# Side-chain replacements in a minibinder against MgrA

The target is the HTH-type transcriptional regulator MgrA.

Target sequence: MCDYHISVTGHYTLAETEKTMEARLSGLPIDFVAQSAIANLYRAANSTRKYFTNTVLRPIGLSWTGFVVLWVVWIWDGIEVRHAAEEAGISKSTLSGVIKTMEARGFIERITDQTDRRLVHLKVTESGTEMMTDLFPKFNQQETFAVSCLSRSSIESFATNLRQIISHLEAQMVDVDVYNHSEEL

Starting binder: SILEEIVIRVNNGEIFMKVTKRALKYLKGKKNKSEDDKWLIIDLEELKDGFKAAETEDEEMEVMQNFFFLLDTLNKEELELIMKALEEVEAEQ

Computed backbone of the complex, before any changes:
């Protein structure tokens, strides 16, 4: 995993960056098609996260991670804290900070498991449900805008291609996990 | 840019925590807080709490990455407040 977020906002335009990169790398054995696809995947992810955060989330004081966690708890009401971190794709420590924020705002509550007090479950409150029911259509309007430069068939292909890449890499991560365990002796 | 300088100079968890705590002190001390001030306080508190809960270096790095994402959403005045906090933390070292 690389530290791709050290310079989140670029000084140069996309066109300037790609032109400079191609010139700098012209003498190396580079698959520029693959490089371009992966580099722009990261750029698009950062651009959309910034756009949605600024246009929809920040006006109501919600961080990107806060939105993702609230969405997970809204969909999976009663989810265990550790499973919520997995579903949100964040660490348990990041989730810990978000839970405090969501509790303080009255959107989520923690429920200690009656049979195992070490287990904590997350439930969306009535206020959290009302907020998400209002927010999610507004968020989706911005998703629609973000991809509106593409045809409907291109949007469908884009989603399918991303799923294929994800599935391919997840299969390889299982193999990596087996290898890492064998290195312990 | 101010953003780029902060990203480069906040290069470890100790600096991150000191800067975050100092920025929170400034914001909480303001007599007339704007809505932006209130949201920034919430975001910084969230990051601070996540960092305190971190048990591994990977968890700490994730929080710092989220801090850098936050910086990219800030206006100039907010970035200058963070830079001021950073400069004061550095002066204490």
């Amino acid at each position: 995993m690389c530290d791709y977020h050290i310079s989140v906002t670029g000084h140069y335009t996309l066109a300037e960056t790609e032109k400079t990169m191609e010139a700098r790398l012209s003498g190396l054995p580079i698959d520029f098609v693959a490089q371009s696809a992966i580099a722009n995947l990261y750029r698009a992810a950062n651009s959309t996260r910034k756009y949605f955060t600024n246009t929809v989330l920040r006006p109501i004081g919600l961080s990107w991670t806060g939105f993702v966690v609230l969405w997970v708890v809204w969909i999976w009401d009663g989810i265990e804290v550790r499973h919520a971190a997995e579903e949100a794709g964040i660490s348990k420590s990041t989730l810990s900070g978000v839970i405090k924020t969501m509790e303080a705002r009255g959107f989520i509550e923690r429920i200690t498991d009656q049979t195992d007090r070490r287990l904590v479950h997350l439930k969306v409150t009535e206020s959290g449900t009302e907020m998400m029911t209002d927010l999610f259509p507004k968020f989706n309007q911005q998703e629609t805008f973000a991809v509106s430069c593409l045809s409907r068939s291109s949007i469908e292909s884009f989603a399918t291609n991303l799923r294929q890449i994800i599935s391919h890499l997840e299969a390889q991560m299982v193999d990596v996990d087996v290898y890492n365990h064998s290195e312990e002796l | 840019s101010i953003l780029e300088e902060i990203v480069i100079r906040v290069n470890n968890g100790e600096i991150f925590m000191k800067v975050t705590k100092r920025a929170l002190k400034y914001l909480k001390g303001k007599k007339n807080k704007s809505e932006d001030d209130k949201w920034l306080i919430i975001d910084l508190e969230e990051l601070k709490d996540g960092f305190k809960a971190a048990e591994t270096e990977d968890e700490e790095m994730e929080v710092m990455q989220n801090f850098f994402f936050l910086l990219d959403t800030l206006n100039k005045e907010e970035l200058e407040l963070i830079m001021k906090a950073l400069e004061e933390v550095e002066a204490e070292q």

All structures and effects on binding here are computed, not measured, with each outcome reflecting how a predictive model scores the interface.

## Helix 4 and its surroundings

The first trial combines the binder replacements D36A, V63R and L74F, and is inferior to the start by the score. Originally, D36 and L74 lie at the edge of target R58, while V63 grazes target S93 and T94. The variant cannot be placed reliably, so contacts cannot say which replacement is responsible. The start is retained.

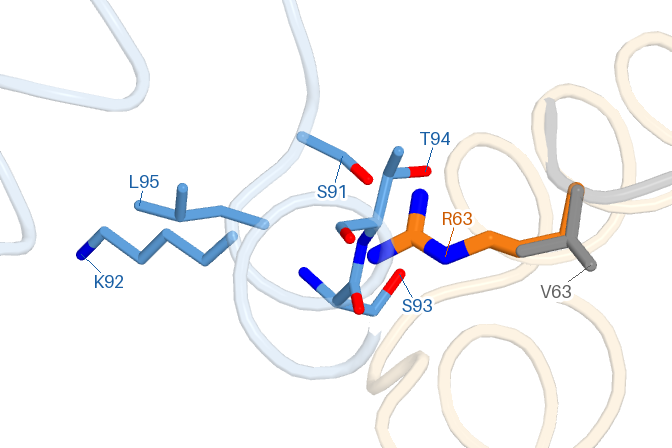
V63R overlaid on the earlier pose near target S93 and T94, with the old side chain gray, the new one orange and target residues blue. Here and below, any dashes link polar atoms that lie close in one sampled model; the discussion ignores those that don't recur across predictions.

D58S with T73V is superior by the score and becomes the best design so far. Binder position 58 makes no lasting contact in either form. T73 rests against target T53, whereas V73 also reaches target N54 and R58. Exchanging a hydroxyl for a methyl may suit the nonpolar parts of those side chains, though neither replacement is tested alone.

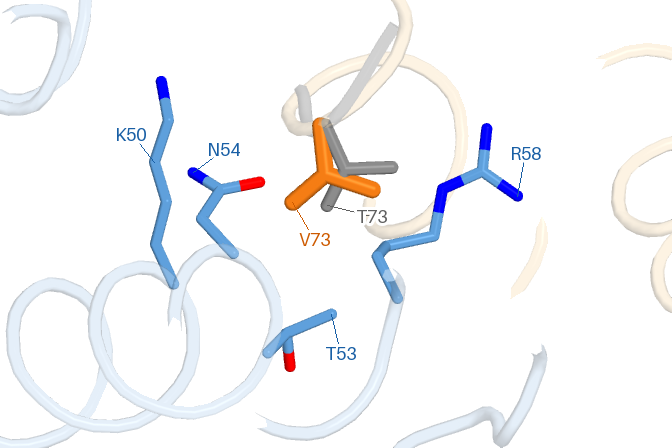
T73V beside target K50, T53, N54 and R58.

D72E leaves the score about level and is not kept. D72 lies against target K50 and forms a salt bridge with it, but the longer glutamate only brushes that lysine. Binder N66 also loses its hydrogen bond to target R49. Neither interaction appears decisive here.

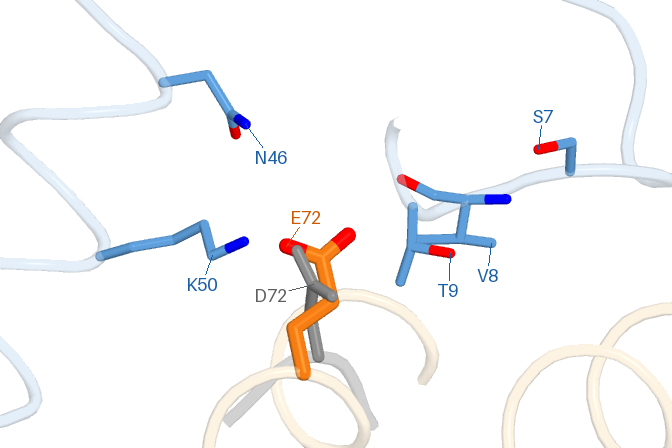
D72E near target N46 and K50.

## Helix 3 and the contacts around target R58 and T101

Together, L40D, A53T and E59T score as far inferior to the best design so far and are dropped. Beforehand, L40 skims target R58, A53 sits against target S93, and E59 meets target S91 and S93. No dependable binding mode emerges afterward. Crowding near target S93 or a destabilized binder helix is plausible, but the causes cannot be separated.

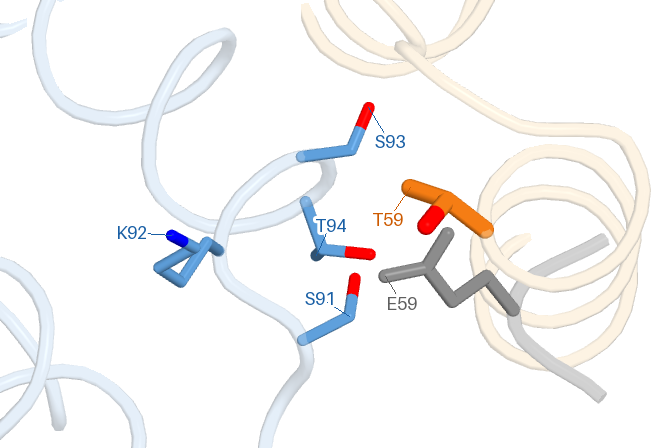
E59T with target S91, K92, S93 and T94.

The trial of E46R with V73R is also far inferior. E46 had hydrogen-bonded to target S63 and T101, and V73 had nestled against target T53, N54 and R58. The variant's placement is uncertain. Arginine cannot accept hydrogen bonds as glutamate does, and at position 73 it may repel target R58, so either replacement could be costly.

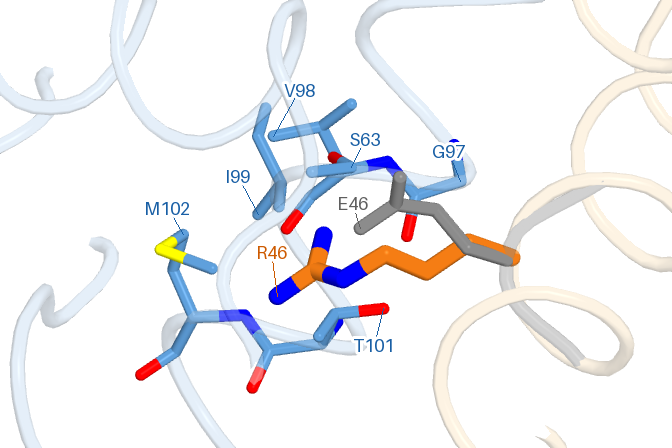
E46R overlaid on the earlier pose, near target S63, V98 and T101.

Combining L40Y, D43Q and E46L gives an inferior score. Y40 has no stable contact, and Q43 trades a salt bridge with target R58 for a hydrogen bond to target S63. L46 fits against target G97 and V98 but cannot make glutamate's hydrogen bonds. That loss may matter, although binder D36 and W39 also change partners.

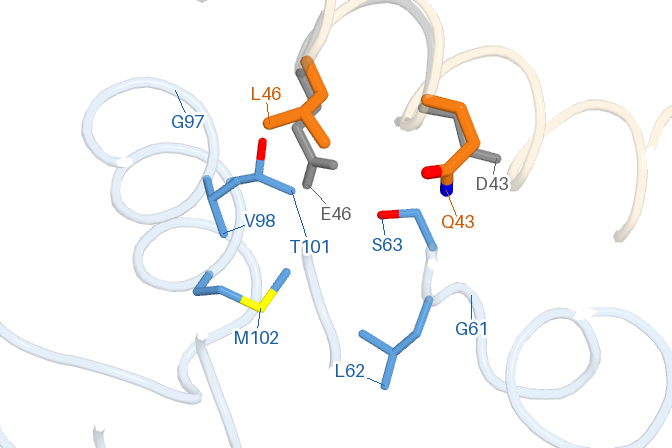
E46L and D43Q among target S63, G97, V98 and T101.

I42H scores about the same as the best design so far and is set aside. Histidine meets target T101 more fully than isoleucine does. Meanwhile, binder D36 takes over from D43 in pairing with target R58, and binder W39 leaves target I60 and R105 to hydrogen-bond with the backbone of target L62. These exchanges may cancel out.

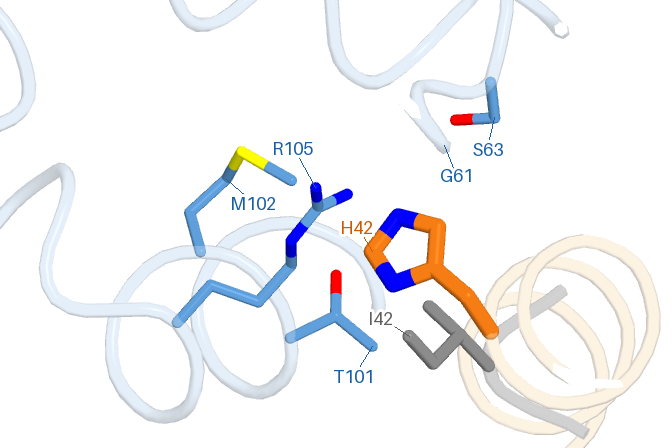
I42H near target G61, T101 and R105.

By the score, E78Q is inferior, so glutamate stays. E78, on helix 5, forms a salt bridge with target R58, while the similarly sized but neutral glutamine finds no steady partner. Binder V73 loses touch with that arginine too. This single replacement suggests that the negative charge matters.

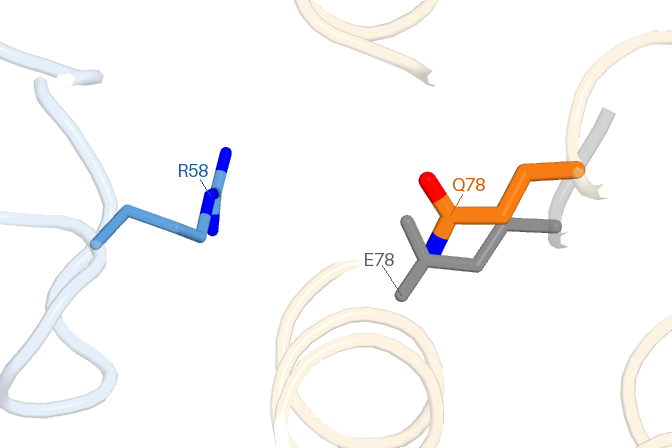
E78Q beside target R58.

The next trial joins I8K, D49Y and V63I, and is far superior by the score, so all three are carried forward. Binder position 8 stays out of steady contact. D49 rested against target K100, and tyrosine extends this to target T101. I63 settles onto target T94, which valine hardly reached, and binder I42 now lies against target T101 and R105. Fuller packing probably helps, but no one replacement can claim the gain.

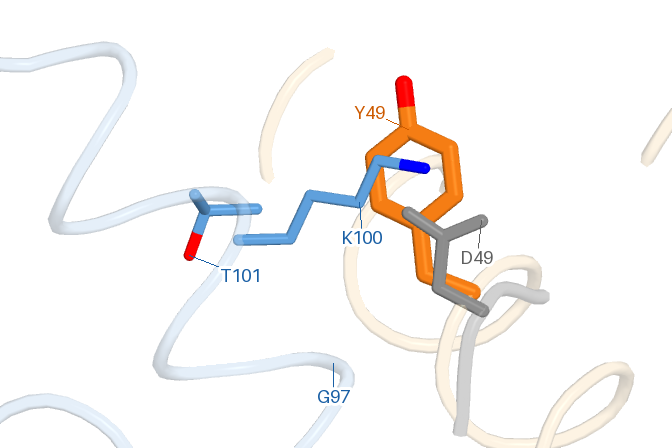
D49Y with target G97, K100 and T101.

D43S alone proves superior and joins the best design so far. Serine gives up the salt bridge to target R58 and only grazes target S63. Binder D36 pairs with the arginine instead, while binder W39 leans on it and hydrogen-bonds to the backbone of target L62. A small side chain may ease this arrangement, but it also appeared with I42H without a gain, so contacts are only a partial explanation.

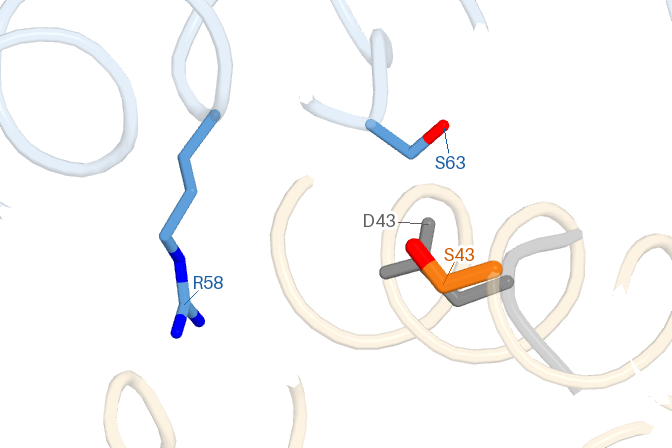
D43S near target R58 and S63.

With E45L, E46R and A54S, the design is far inferior by the score and is discarded. E45 and A54 had only marginal contact with target T101 and S93, respectively, whereas E46 hydrogen-bonded to target S63 and T101. The model finds no reliable placement. E46R is the leading suspect because both variants carrying it fare so poorly, though neither isolates it.

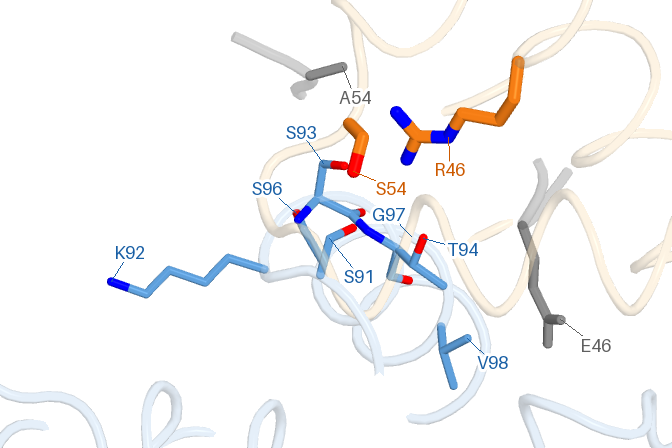
E46R and A54S overlaid on the earlier pose, near target S93, G97 and V98.

## Near the target's N-terminus and S91 loop

S43T, Q65W and E78W together are inferior to the best design so far. T43 sits more closely against target S63, while W65 loses glutamine's faint contact with target Y4. W78 merely brushes target R58, whose salt bridges to binder positions 78 and 36 both disappear. As with E78Q, lost charge pairing is a likely contributor.

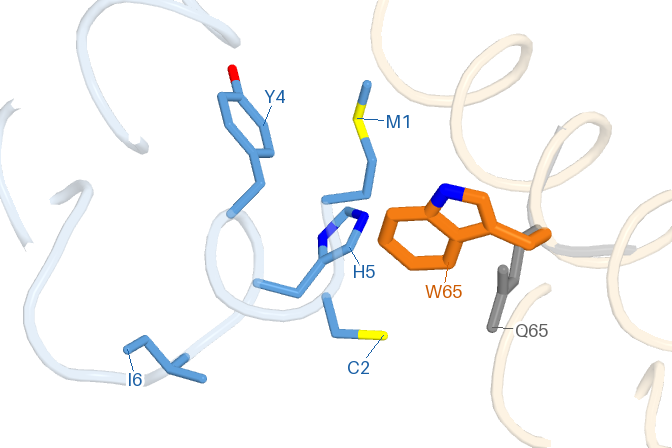
Q65W beside target M1, Y4 and H5.

Pairing N12G with E62R also yields an inferior score, and neither is kept. Glycine removes only a light touch on target M1. E62 had hydrogen-bonded to target S91, including its backbone, and to target T94, but arginine scarcely engages either. A new hydrogen bond from binder N66 to target T94 apparently does not compensate.

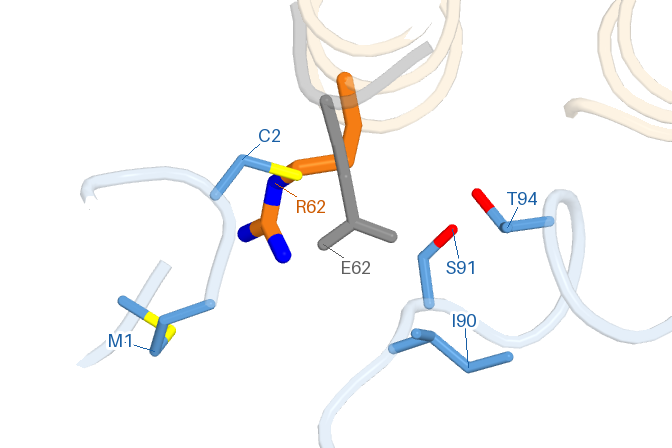
E62R near target I90, S91 and T94.

## The packing faces of helices 3 and 4

W39Y with Y49F is on a par with the best design so far, which stays in place. Y39 still lies against target R58, G61 and L62, though without tryptophan's backbone hydrogen bond. F49 holds on to target K100 and T101 but loses target G97. Aromatic bulk may count for more than the particular ring.

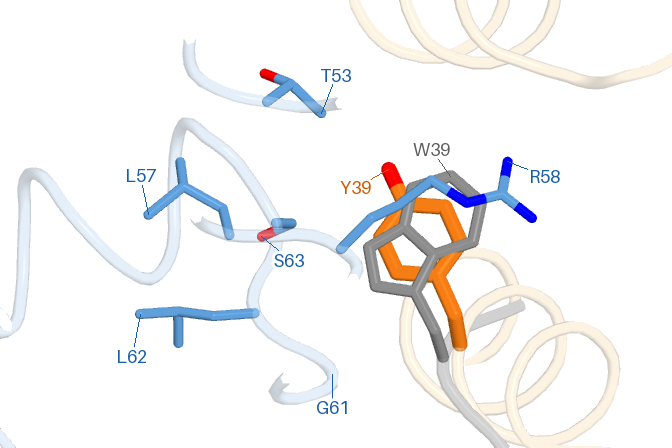
W39Y among target R58, G61 and L62.

The score hardly moves for I42N with F69T, and they are not adopted. N42 exchanges packing against target T101 and R105 for a hydrogen bond to the backbone of target G61. T69 only skims target R49, where phenylalanine covered target R49 and K50. New contacts, including binder W39 with target T53, may offset the losses.

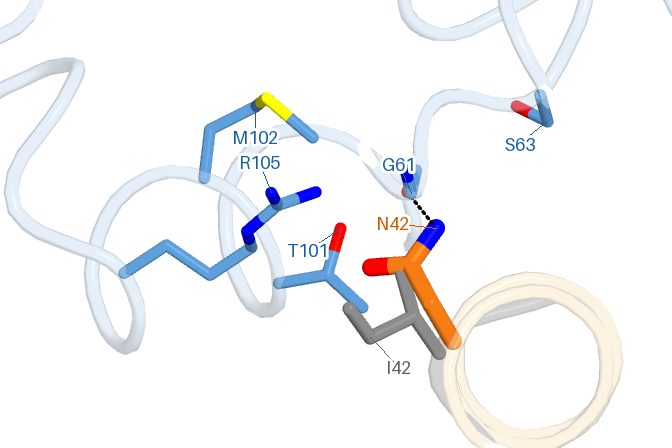
I42N with target G61, T101 and R105.

On its own, E45L makes no clear difference to the score and is left out. Both side chains sit at the fringe of target T101. This tolerance strengthens the suspicion that E46R drove the decline in the earlier trial containing both.

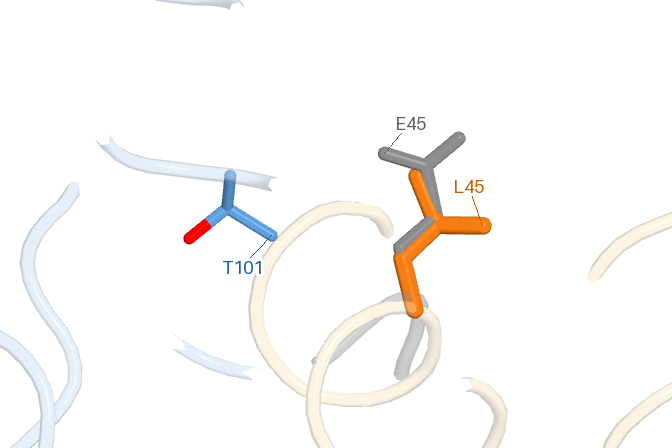
E45L beside target T101.

A trial of A54R, I63V and F68W comes out about even and is not retained. Binder position 54 still just grazes target S93, and position 68 has no settled contact. V63 draws back from target T94, while binder E59 gains a hydrogen bond to the backbone of target S93. Isoleucine at 63 thus seems dispensable in this setting.

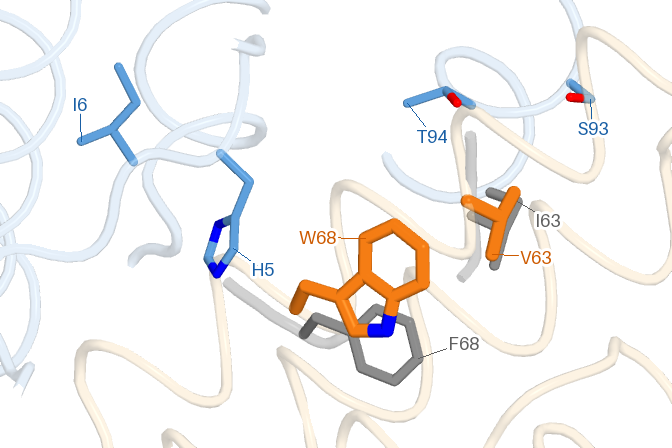
I63V and F68W with target H5, I6, S93 and T94.

F69Y with V73S roughly matches the best design so far without displacing it. Y69 keeps target R49 and swaps target K50 for target H5. S73 loses valine's packing against target K50 and T53 but preserves a hydrogen bond to target R58, made through the binder's backbone. Binder W39 now meets target T53, perhaps compensating.

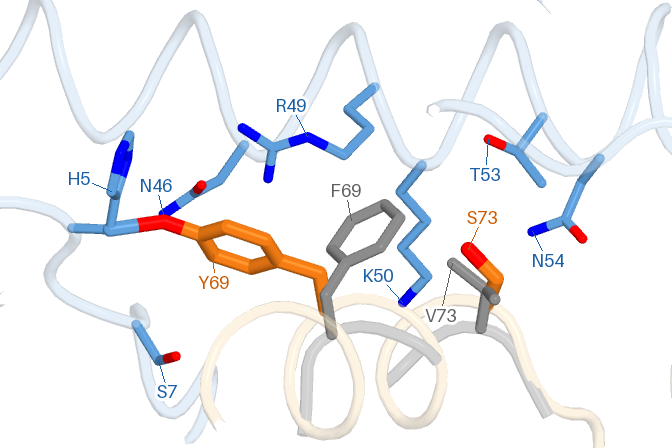
F69Y and V73S near target H5, R49, K50 and T53.

## The whole interface

The best design overall carries I8K, D43S, D49Y, D58S, V63I and T73V. It is far superior to the start by the score, and its interface is predicted with confidence.

Final sequence: SILEEIVKRVNNGEIFMKVTKRALKYLKGKKNKSEDDKWLIISLEELKYGFKAAETESEEMEIMQNFFFLLDVLNKEELELIMKALEEVEAEQ

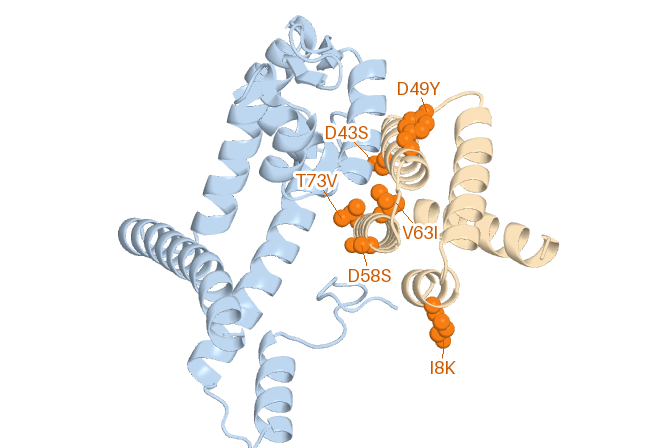
The final complex, with the target pale blue, the binder pale orange and side chains that differ from the start as orange spheres.

The predictions favor glutamate at binder position 46, accepting hydrogen bonds from target S63 and T101, and at 62, doing the same with target S91 and T94. They also favor acidic partners for target R58, at 78 and probably 36, with serine preferred over aspartate at 43.

Around these polar contacts, the favored design places aromatic rings at binder position 39, against target R58, G61 and L62, and at 49, against target K100 and T101. Nonpolar side chains at 42, 63, 69 and 73 add packing, although each position tolerates an alternative. The predictions argue against removing the charge at 78 and, from combined replacements only, against leucine at 46, arginine at 46, 62, 63 or 73, and the set L40D, A53T and E59T.